# Fitting a minibinder to 4-alpha-glucanotransferase

The surface this binder covers on a Bacillota 4-alpha-glucanotransferase is mostly helical, with aromatic rings set among charged and polar side chains. The binder, 77 residues long, meets it with strands, loops and a helix.

Target sequence: MAVKERFEGNPWTEWAEDIRLRWANAMDYYRRELYFDIEFQQYLQFQFFRQWKKLREYANDKGIQIVGDIPIYVAMDSADAWAHPELFQLDEENVPTAVAGCPPDGFSADGQLWGNPLYRWEYHKQTGYDWWITRLWFCFQMYDVVRIDHFRGFDEYYSIPYGEETAVNGHWEKGPGIELFRTMERRLGKHEVIAEDLGYVTDSVRQLVRDSGFPGMKVLEFAFDSRDSGSASDYFPHNFIENSVAYTGTHDNETLVGWFHSIPKKDLQMVRDYLCDQYTPEKQLYKPLISLVMRSISKTCVIPIQDYLGYDNSCRINKPSTLGTNWRWRIQKKELSSALQKEILAVTKRYGRMNWN

Starting binder: MELFQSYIPDEELRDALFDGHEDGATADEILEIISEFGSYEVTRFTDDEGLTMYFVNVVKRKDGRSYYIQILEDLNN

A model of the two together, with the target as the first chain:
Amino acid sequence: MAVKERFEGNPWTEWAEDIRLRWANAMDYYRRELYFDIEFQQYLQFQFFRQWKKLREYANDKGIQIVGDIPIYVAMDSADAWAHPELFQLDEENVPTAVAGCPPDGFSADGQLWGNPLYRWEYHKQTGYDWWITRLWFCFQMYDVVRIDHFRGFDEYYSIPYGEETAVNGHWEKGPGIELFRTMERRLGKHEVIAEDLGYVTDSVRQLVRDSGFPGMKVLEFAFDSRDSGSASDYFPHNFIENSVAYTGTHDNETLVGWFHSIPKKDLQMVRDYLCDQYTPEKQLYKPLISLVMRSISKTCVIPIQDYLGYDNSCRINKPSTLGTNWRWRIQKKELSSALQKEILAVTKRYGRMNWN
Amino acid sequence: MELFQSYIPDEELRDALFDGHEDGATADEILEIISEFGSYEVTRFTDDEGLTMYFVNVVKRKDGRSYYIQILEDLNN
């Protein structure tokens, strides 16, 4: 951060060549020039880790585990891409040769161009995946459970030539597969991981998740979405598997109430037929839908507190690809009433999801 | 001791630090391991309860390159 501020917040790809390429004399010069700015950033990191350690210990003492998230890719302007360009598909000038994204689909005729640098997986294999092992090791020291985002990208990832304006000219490339996760287990031992395997999955992606032993994710709100095509059957609760984590919706989804107010009438009718419930008012349907997830065979269920409270999309946490209102919702203490606690406890007990005694 | 470190491309230093952590090394023992590879500078922050974070810049003797290591330790003394 200190060097980034010296260059007026510009990404490192726009910095002077000597610091952009990390020449030894440039590194020595800026380290001395920015000494107090570097120390301030280090102090901020110390305060973060100090406060985080206290928070985690408090939660763990109450029997609560903290789940952390690892994005599959790093930002091009990240410290990792700047400090370790050999890990990524960059040319001699540290410019990407290809970038990450998604192919065209029913929601985007041009696909998605994410712009992240892609990994040089052959190099990672030759070095025993040590950067990924270090990254995972750091996360297991920070969190009790780690969710690995975009898990399919370890089987096959979408590669778009650098300079393209859309994803249409991209193609699938083979990732490291199970070898990365077998190496992780050998080096770090067994750890709790959740594989984010949402969306279109192939048989090879399903096999990777099975071979890993990690639970995949099941999201109820994807089951009844005729707009999403192809994979909706995997999200019907009768198709859940025991080794999975089931959600009503994630932090990226609508609340349950918001969701069934926004879906087409035909999809809402499908929900009612599935529930065998034609009469419960829409504003009350969140309760039977929570029960539908909680009575499933999934080993772990995650129900957002907004769904227990019956809140609409004004209480949504994140709407991907939007600005302004994301990550702003906050619960007030009075909303955690004794009546709510008794209701949650009753549902938890009813479906056998409580430690007795 | 909790060892929070960035990726270190030097295989010998990286493996030595990982092995030290797995053997339960203290922060001072990790610094001793580092000293076998080169000279180092350290910045420390400590709170009222003895929780200490170390920011270490090691200049490896053989190649003259800098490597950056972070250590968090709580000795509870």
């Amino acid at each position: 951060m200190a060097v980034k501020e010296r260059f007026e917040g510009n990404p490192w790809t726009e910095w002077a060549e000597d610091i952009r390429l990390r020449w030894a004399n440039a590194m020595d010069y800026y380290r001395r020039e920015l000494y107090f700015d570097i120390e301030f950033q280090q102090y901020l990191q110390f305060q973060f880790f100090r406060q985080w350690k206290k928070l985690r210990e408090y939660a763990n003492d109450k029997g609560i585990q903290i789940v952390g998230d690892i994005p599959i890719y790093v930002a091009m302007d990240s410290a990792d891409a700047w400090a370790h360009p050999e890990l990524f598909q960059l040319d001699e000038e540290n410019v990407p040769t290809a970038v990450a994204g998604c192919p065209p689909d029913g929601f985007s005729a041009d696909g998605q161009l994410w712009g992240n640098p892609l990994y040089r997986w052959e190099y990672h294999k030759q070095t025993g995946y040590d950067w990924w092992i270090t990254r995972l090791w750091f996360c297991f020291q920070m969190y009790d459970v780690v969710r690995i985002d975009h898990f399919r990208g370890f089987d096959e990832y979408y590669s778009i030539p650098y300079g393209e304006e859309t994803a249409v000219n991209g193609h699938w490339e083979k990732g490291p597969g199970i070898e990365l996760f077998r190496t992780m287990e050998r080096r770090l031992g067994k750890h709790e991981v959740i594989a984010e395997d949402l969306g279109y999955v192939t048989d090879s992606v399903r096999q990777l998740v099975r071979d890993s032993g990690f639970p995949g994710m099941k999201v109820l709100e994807f089951a009844f979405d005729s707009r999403d095509s192809g994979s909706a059957s995997d999200y019907f609760p009768h198709n859940f598997i025991e080794n999975s984590v089931a959600y009503t919706g994630t932090h990226d989804n609508e609340t349950l109430v918001g969701w069934f107010h926004s879906i087409p009438k035909k999809d809402l009718q499908m929900v009612r037929d599935y529930l065998c419930d034609q009469y419960t008012p829409e504003k009350q349907l969140y309760k039977p839908l929570i029960s539908l997830v909680m009575r499933s065979i999934s080993k772990t269920c995650v129900i957002p507190i907004q769904d227990y409270l019956g809140y609409d999309n004004s209480c949504r946490i994140n709407k991907p690809s939007t600005l302004g209102t994301n990550w702003r919702w906050r619960i007030q203490k009075k909303e955690l009433s004794s009546a709510l606690q008794k209701e949650i406890l009753a549902v938890t007990k009813r479906y056998g999801r409580m430690n007795w005694n | 001791m909790e060892l929070f470190q960035s990726y270190i491309p030097d295989e010998e230093l990286r493996d030595a630090l990982f092995d030290g952590h797995e053997d339960g090394a203290t922060a001072d023992e990790i610094l001793e391991i580092i000293s076998e590879f080169g000279s180092y500078e350290v910045t420390r922050f400590t709170d009222d309860e003895g929780l200490t974070m170390y920011f270490v810049n090691v200049v490896k003797r053989k190649d003259g390159r800098s490597y950056y290591i972070q250590i968090l330790e709580d000795l509870n003394n």

Every structure and binding change here is computed by a predictive model, not measured. Each variant is built on the running best, which at first is the starting binder, and all mutations are in the binder.

1. How does the L3->F, H21->I, L51->H variant bind compared with the running best? Prediction: Far more weakly. In the starting binder, strand residue L3 and helix residue H21 both rest on target W137, while L51 lies against target R50 and K53. The model cannot place the variant reliably, so no single mutation can be blamed.

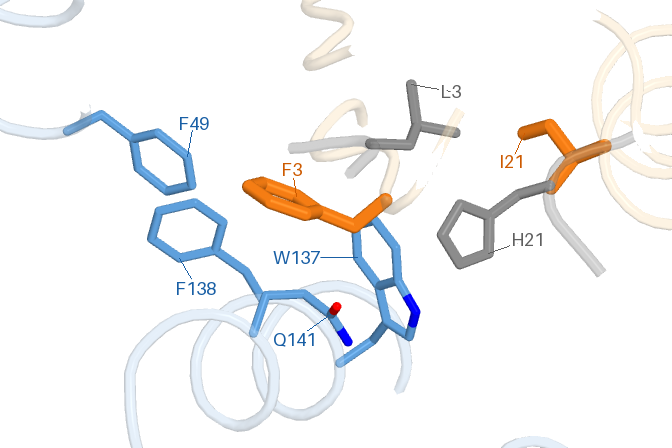
L3->F and H21->I near target W137 and Q141, with old side chains gray, new ones orange and target residues blue. Dashes in these pictures mark polar contacts in a single prediction; only those that persist from model to model count as bonds in the text.

2. Is the Y7->I, L72->M, D74->M variant a stronger or weaker binder than the running best? Prediction: Much weaker, with no dependable pose. Loop residue Y7 nestles among target H84, L87, D130 and W131, whereas the binder's L72 and D74 only graze the surface. Losing the broad aromatic ring is the likeliest cause, though it is not tested alone.

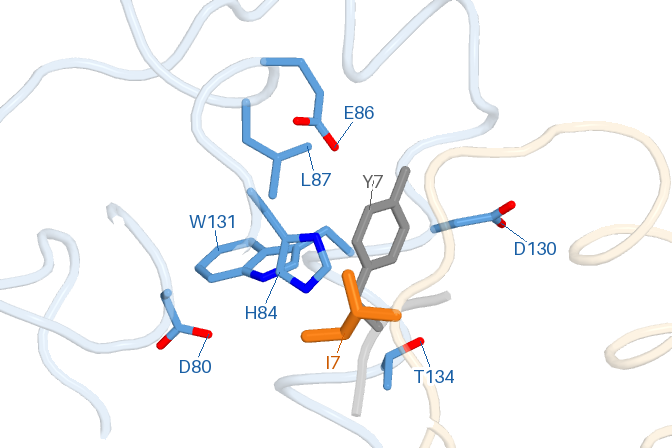
Y7->I among target H84, L87, D130 and W131.

3. True or false: would the E2->Y, Y7->V, N57->Q, Y68->V variant outperform the running best? Prediction: False, it falls far short. Binder positions 2, 57 and 68 start with only glancing contacts. The variant's placement is uncertain, but a small valine probably cannot fill the space Y7 occupies beside target L87 and W131.

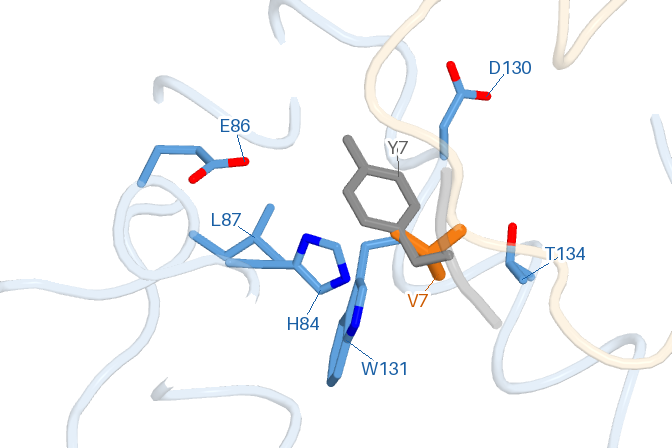
Y7->V near target H84, L87 and W131, with the variant laid onto the earlier design's pose.

4. Is the Y7->V, T43->S, D47->W, E49->D variant a poorer binder than the running best? Prediction: Yes, far poorer. Besides removing the Y7 ring, it alters the loop where D47 meets target R50 and E49 forms a salt bridge with target K54. No trustworthy complex emerges to separate these effects.

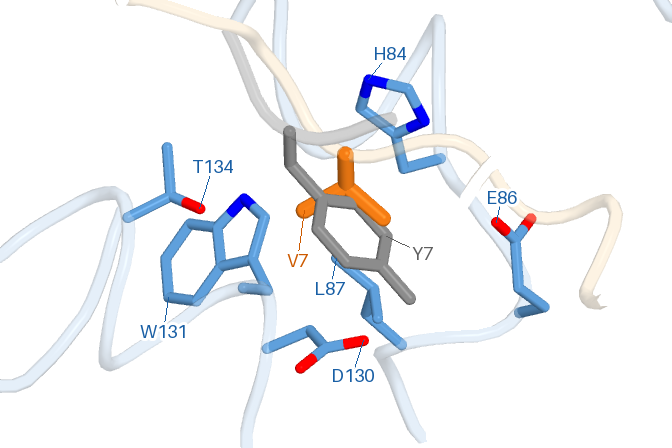
Y7->V beside target H84, L87, D130 and W131.

5. How does the Y7->W, F55->L, D74->P variant compare with the running best? Prediction: It binds far more weakly, without a reliable pose. Tryptophan keeps position 7 aromatic but may be too bulky. The trouble could also come from removing the F55 ring from target Q42 and Q45, or from putting proline in a strand.

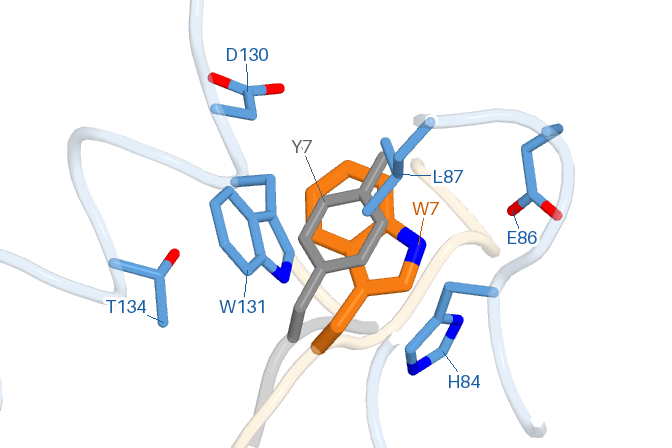
Y7->W near target H84, L87 and W131.

6. Is the E2->H, D47->Y, L51->D, F55->V variant stronger or weaker than the running best? Prediction: Much weaker. Aspartate at 51 might seem to suit target R50 and K53, but their long hydrocarbon stems also suit leucine. Losing that packing and shrinking the binder's F55 may be costly, although the modelled complex is too uncertain to tell.

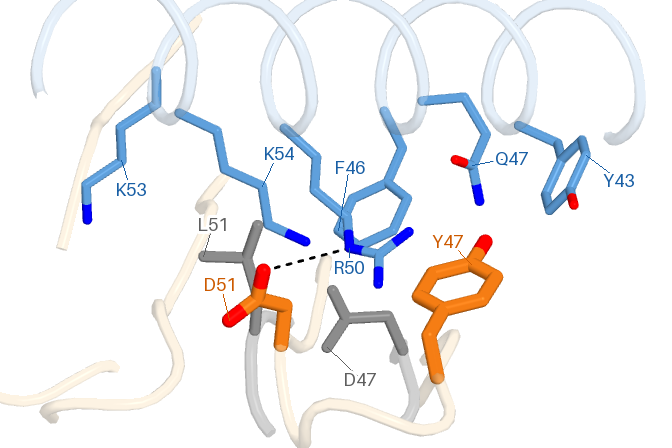
L51->D and D47->Y near target F46, R50, K53 and K54.

7. True or false: would the S6->Q, H21->V, E22->R variant outperform the running best? Prediction: False, it underperforms. Valine loses the contact H21 makes with target W137, while positions 6 and 22 remain peripheral. The binder's Q5 also leaves that tryptophan, and L3 loses its backbone hydrogen bond to target Q141, suggesting that this edge loosens. The starting binder remains the running best.

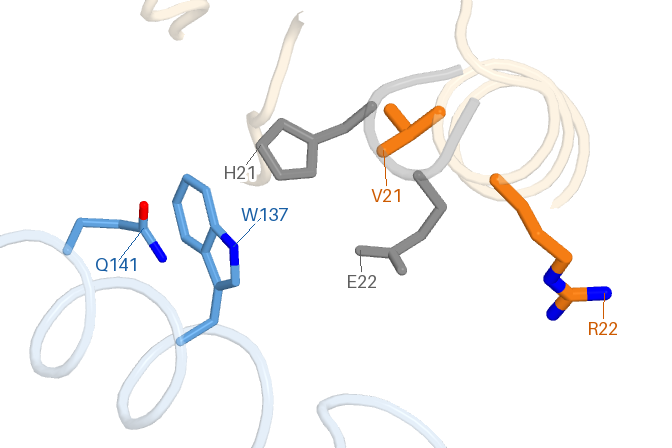
H21->V and E22->R with target W137 and Q141.

8. Is the Q5->M, E22->M, D23->A variant a poorer binder than the running best? Prediction: No, a better one. Strand residue M5 keeps glutamine's contact with target W137, using a greasier side chain that plausibly suits the ring. On the helix, M22 now brushes target R187 and L188, while A23 stays clear. Salt bridges also appear from binder D15 to target R187 and from binder D47 to target K54. All three mutations carry forward, sharing the credit.

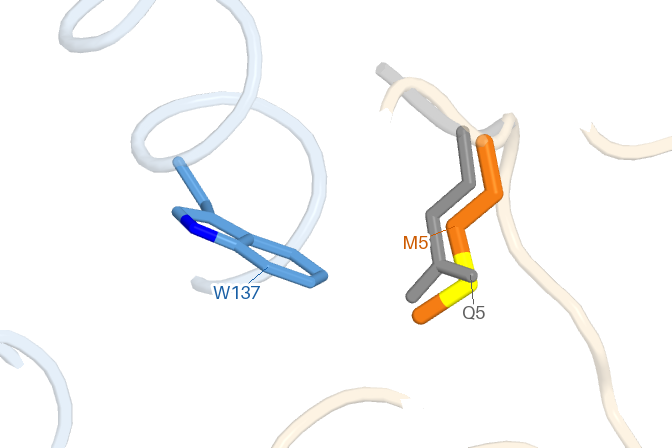
Q5->M beside target W137.

9. How does the F4->W, S6->Q, H21->S variant bind relative to the running best? Prediction: More weakly. On the first strand, W4 keeps contact with target F49 and F138 but loses Q141 and M142. Little S21 hardly reaches target W137 and lacks histidine's hydrogen bond to target Q141. Either loss could matter, while position 6 still just skims target T134.

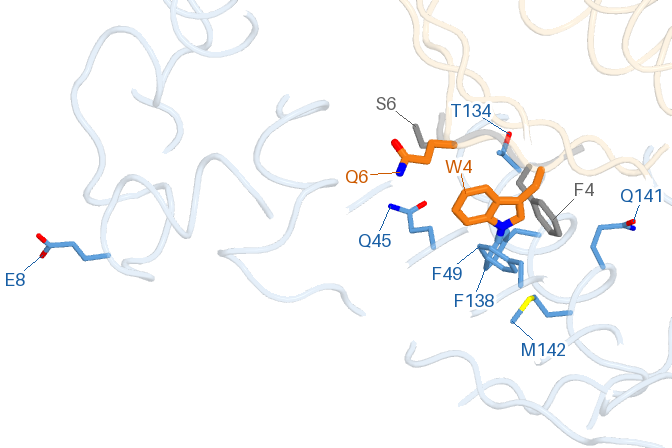
F4->W and S6->Q near target F49, T134, F138 and Q141.

10. Is the F18->Y, S39->D, K62->S, Y68->D variant stronger or weaker than the running best? Prediction: Stronger. Strand position 68, previously without a lasting contact, now pairs its negative charge with target R31. Helix residue Y18 touches the target more lightly than F18, and positions 39 and 62 stay clear. The pose also shifts, moving binder F4 off target F49 and onto T134 and W137, so the salt bridge may be only part of the explanation. All four mutations carry forward.

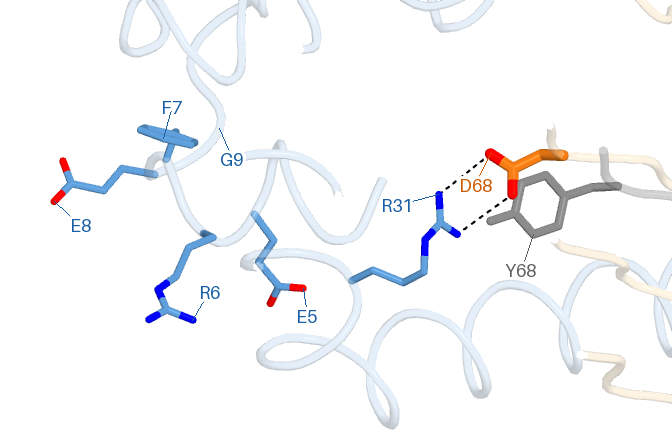
Y68->D near target R31, R6 and E8.

11. True or false: would the E49->D, F55->Y, N57->Y variant outperform the running best? Prediction: False, it binds less well. Y55 adds hydrogen bonds to target Q45 and the backbone of Q42, and Y57 keeps asparagine's contact with target R31. However, D49 loses a light touch on target K54, binder H21 leaves target W137, and binder M53 leaves target Q45. The lost packing may outweigh the new bonds.

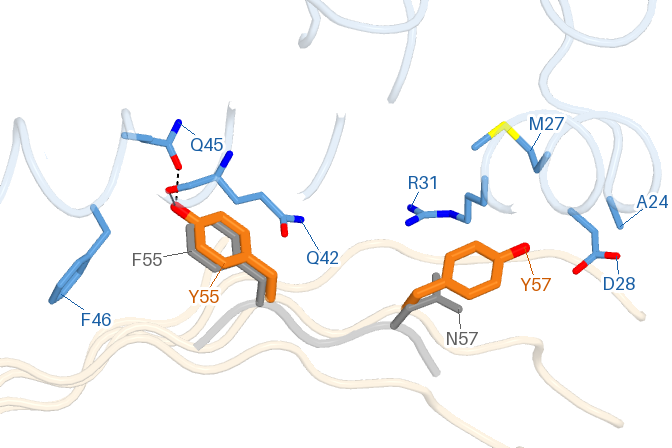
F55->Y and N57->Y with target R31, Q42 and Q45.

12. Is the F4->N, S6->E, D47->N variant a poorer binder than the running best? Prediction: Yes, by a wide margin. F4 sits against target T134, W137 and F138, a largely aromatic patch that small, polar asparagine is unlikely to suit. With both loop mutations changing charge and no credible pose, that explanation stays tentative.

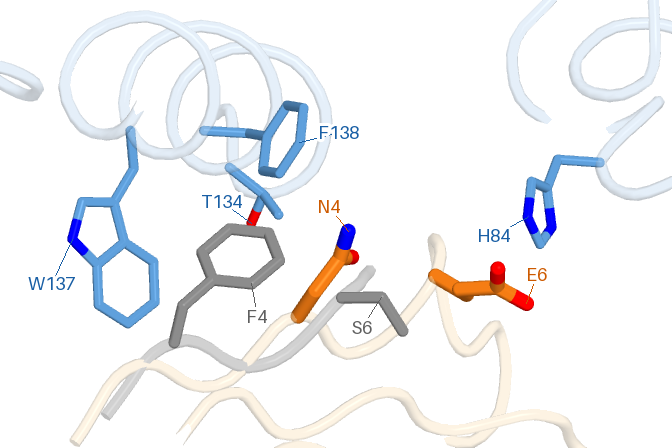
F4->N and S6->E near target T134, W137 and F138, with the variant laid onto the earlier design's pose.

13. How does the M5->Q, S66->P, D68->R variant fare against the running best? Prediction: It binds far more weakly. Reversing the charge at 68 removes the salt bridge to target R31, and proline may distort the same strand. Q5 settles on target F138, but binder F4 slips off target T134. The charge reversal is a plausible contributor, though not isolated.

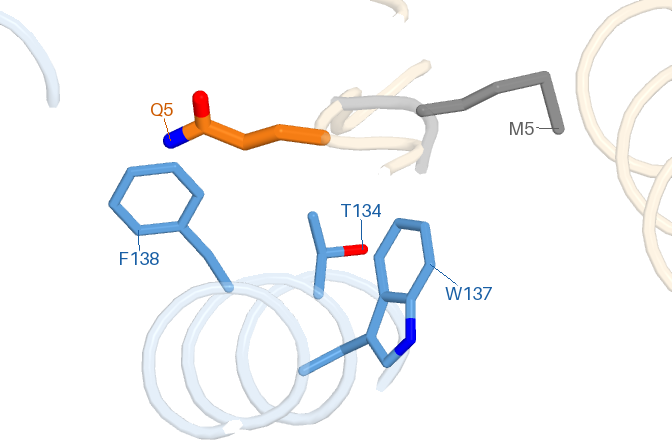
M5->Q beside target T134, W137 and F138.

14. Is the Y18->F, M22->R, A23->E, Q70->F variant stronger or weaker than the running best? Prediction: Weaker. On the helix, F18 regains target W137 and R22 hydrogen bonds to the backbone of target R187. Meanwhile F70 loses glutamine's slight contact with target Q45, and binder F4 swaps target T134 and W137 for F49. These mixed changes do not clearly explain the drop.

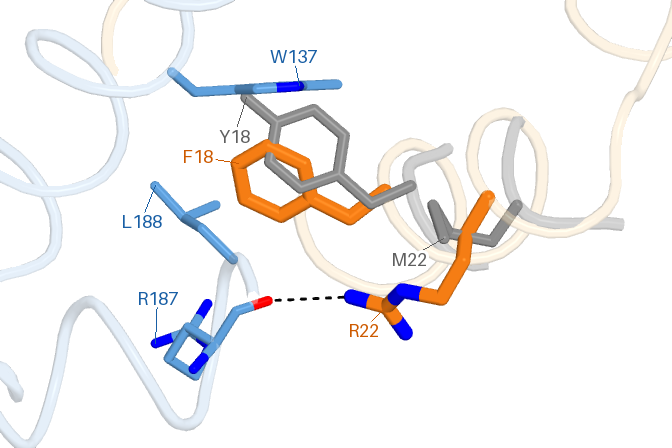
Y18->F and M22->R near target W137, R187 and L188, with the old binder laid onto the new pose.

15. True or false: would the L51->Q, S66->F, D74->L variant outperform the running best? Prediction: False, it does far worse. F66 spreads over target M27, D28 and R31, where serine only grazes R31. Yet Q51 gives up leucine's snug fit against target F46, F49 and R50, and L74 cannot keep the salt bridge to target K53. The added surface apparently fails to compensate.

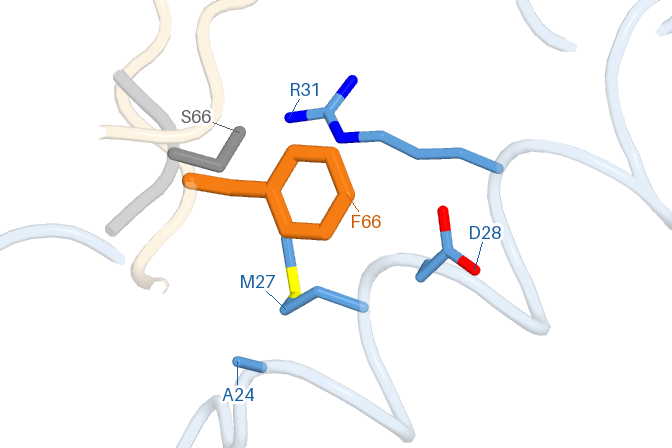
S66->F beside target M27, D28 and R31.

16. Is the E2->N, D28->E, T52->S variant a poorer binder than the running best? Prediction: No, it binds better. Loop position 2 loses a faint contact with target Q141, and positions 28 and 52 have no lasting contact before or after. Binder D74 even approaches the like-charged target E57, so the contacts do not explain the gain. All three mutations are kept.

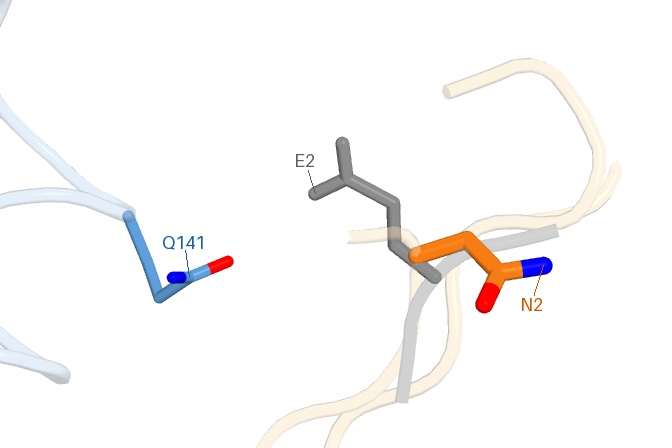
E2->N with target Q141.

That last variant is the best overall and is predicted to bind far better than the start. It combines the mutations of variants 8, 10 and 16, and its modelled interface is confident.

Final binder: MNLFMSYIPDEELRDALYDGHMAGATAEEILEIISEFGDYEVTRFTDDEGLSMYFVNVVKRSDGRSYDIQILEDLNN

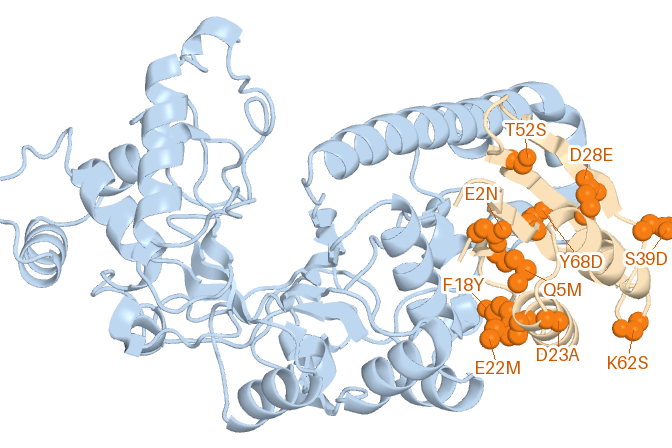
The final complex, with the target pale blue, the binder pale orange and side chains that differ from the start as orange spheres.

What does this target want? The predictions favor rings against its aromatic patches: binder F4 on target W137 and F138, Y7 among target H84, L87 and W131, and H21 on target W137. In the final model, Y18 adds hydrogen bonds to target D130 and T134.

They also favor a hydrophobic strand face, with binder F45, L51, M53, F55 and L72 covering the target helix from Q42 to R50. Acidic side chains flank this face, with D68 pairing with target R31 and D74 with target K53.

Because mutations come in groups, the warnings are inferences. The predictions disfavor variants that replace F4, Y7, H21 or F55, even with another ring where that is tried, and those that make L51 polar, put a positive charge at 68 or add proline to the last strand. They favor preserving the central packing over adding hydrogen bonds or outlying contacts at its expense.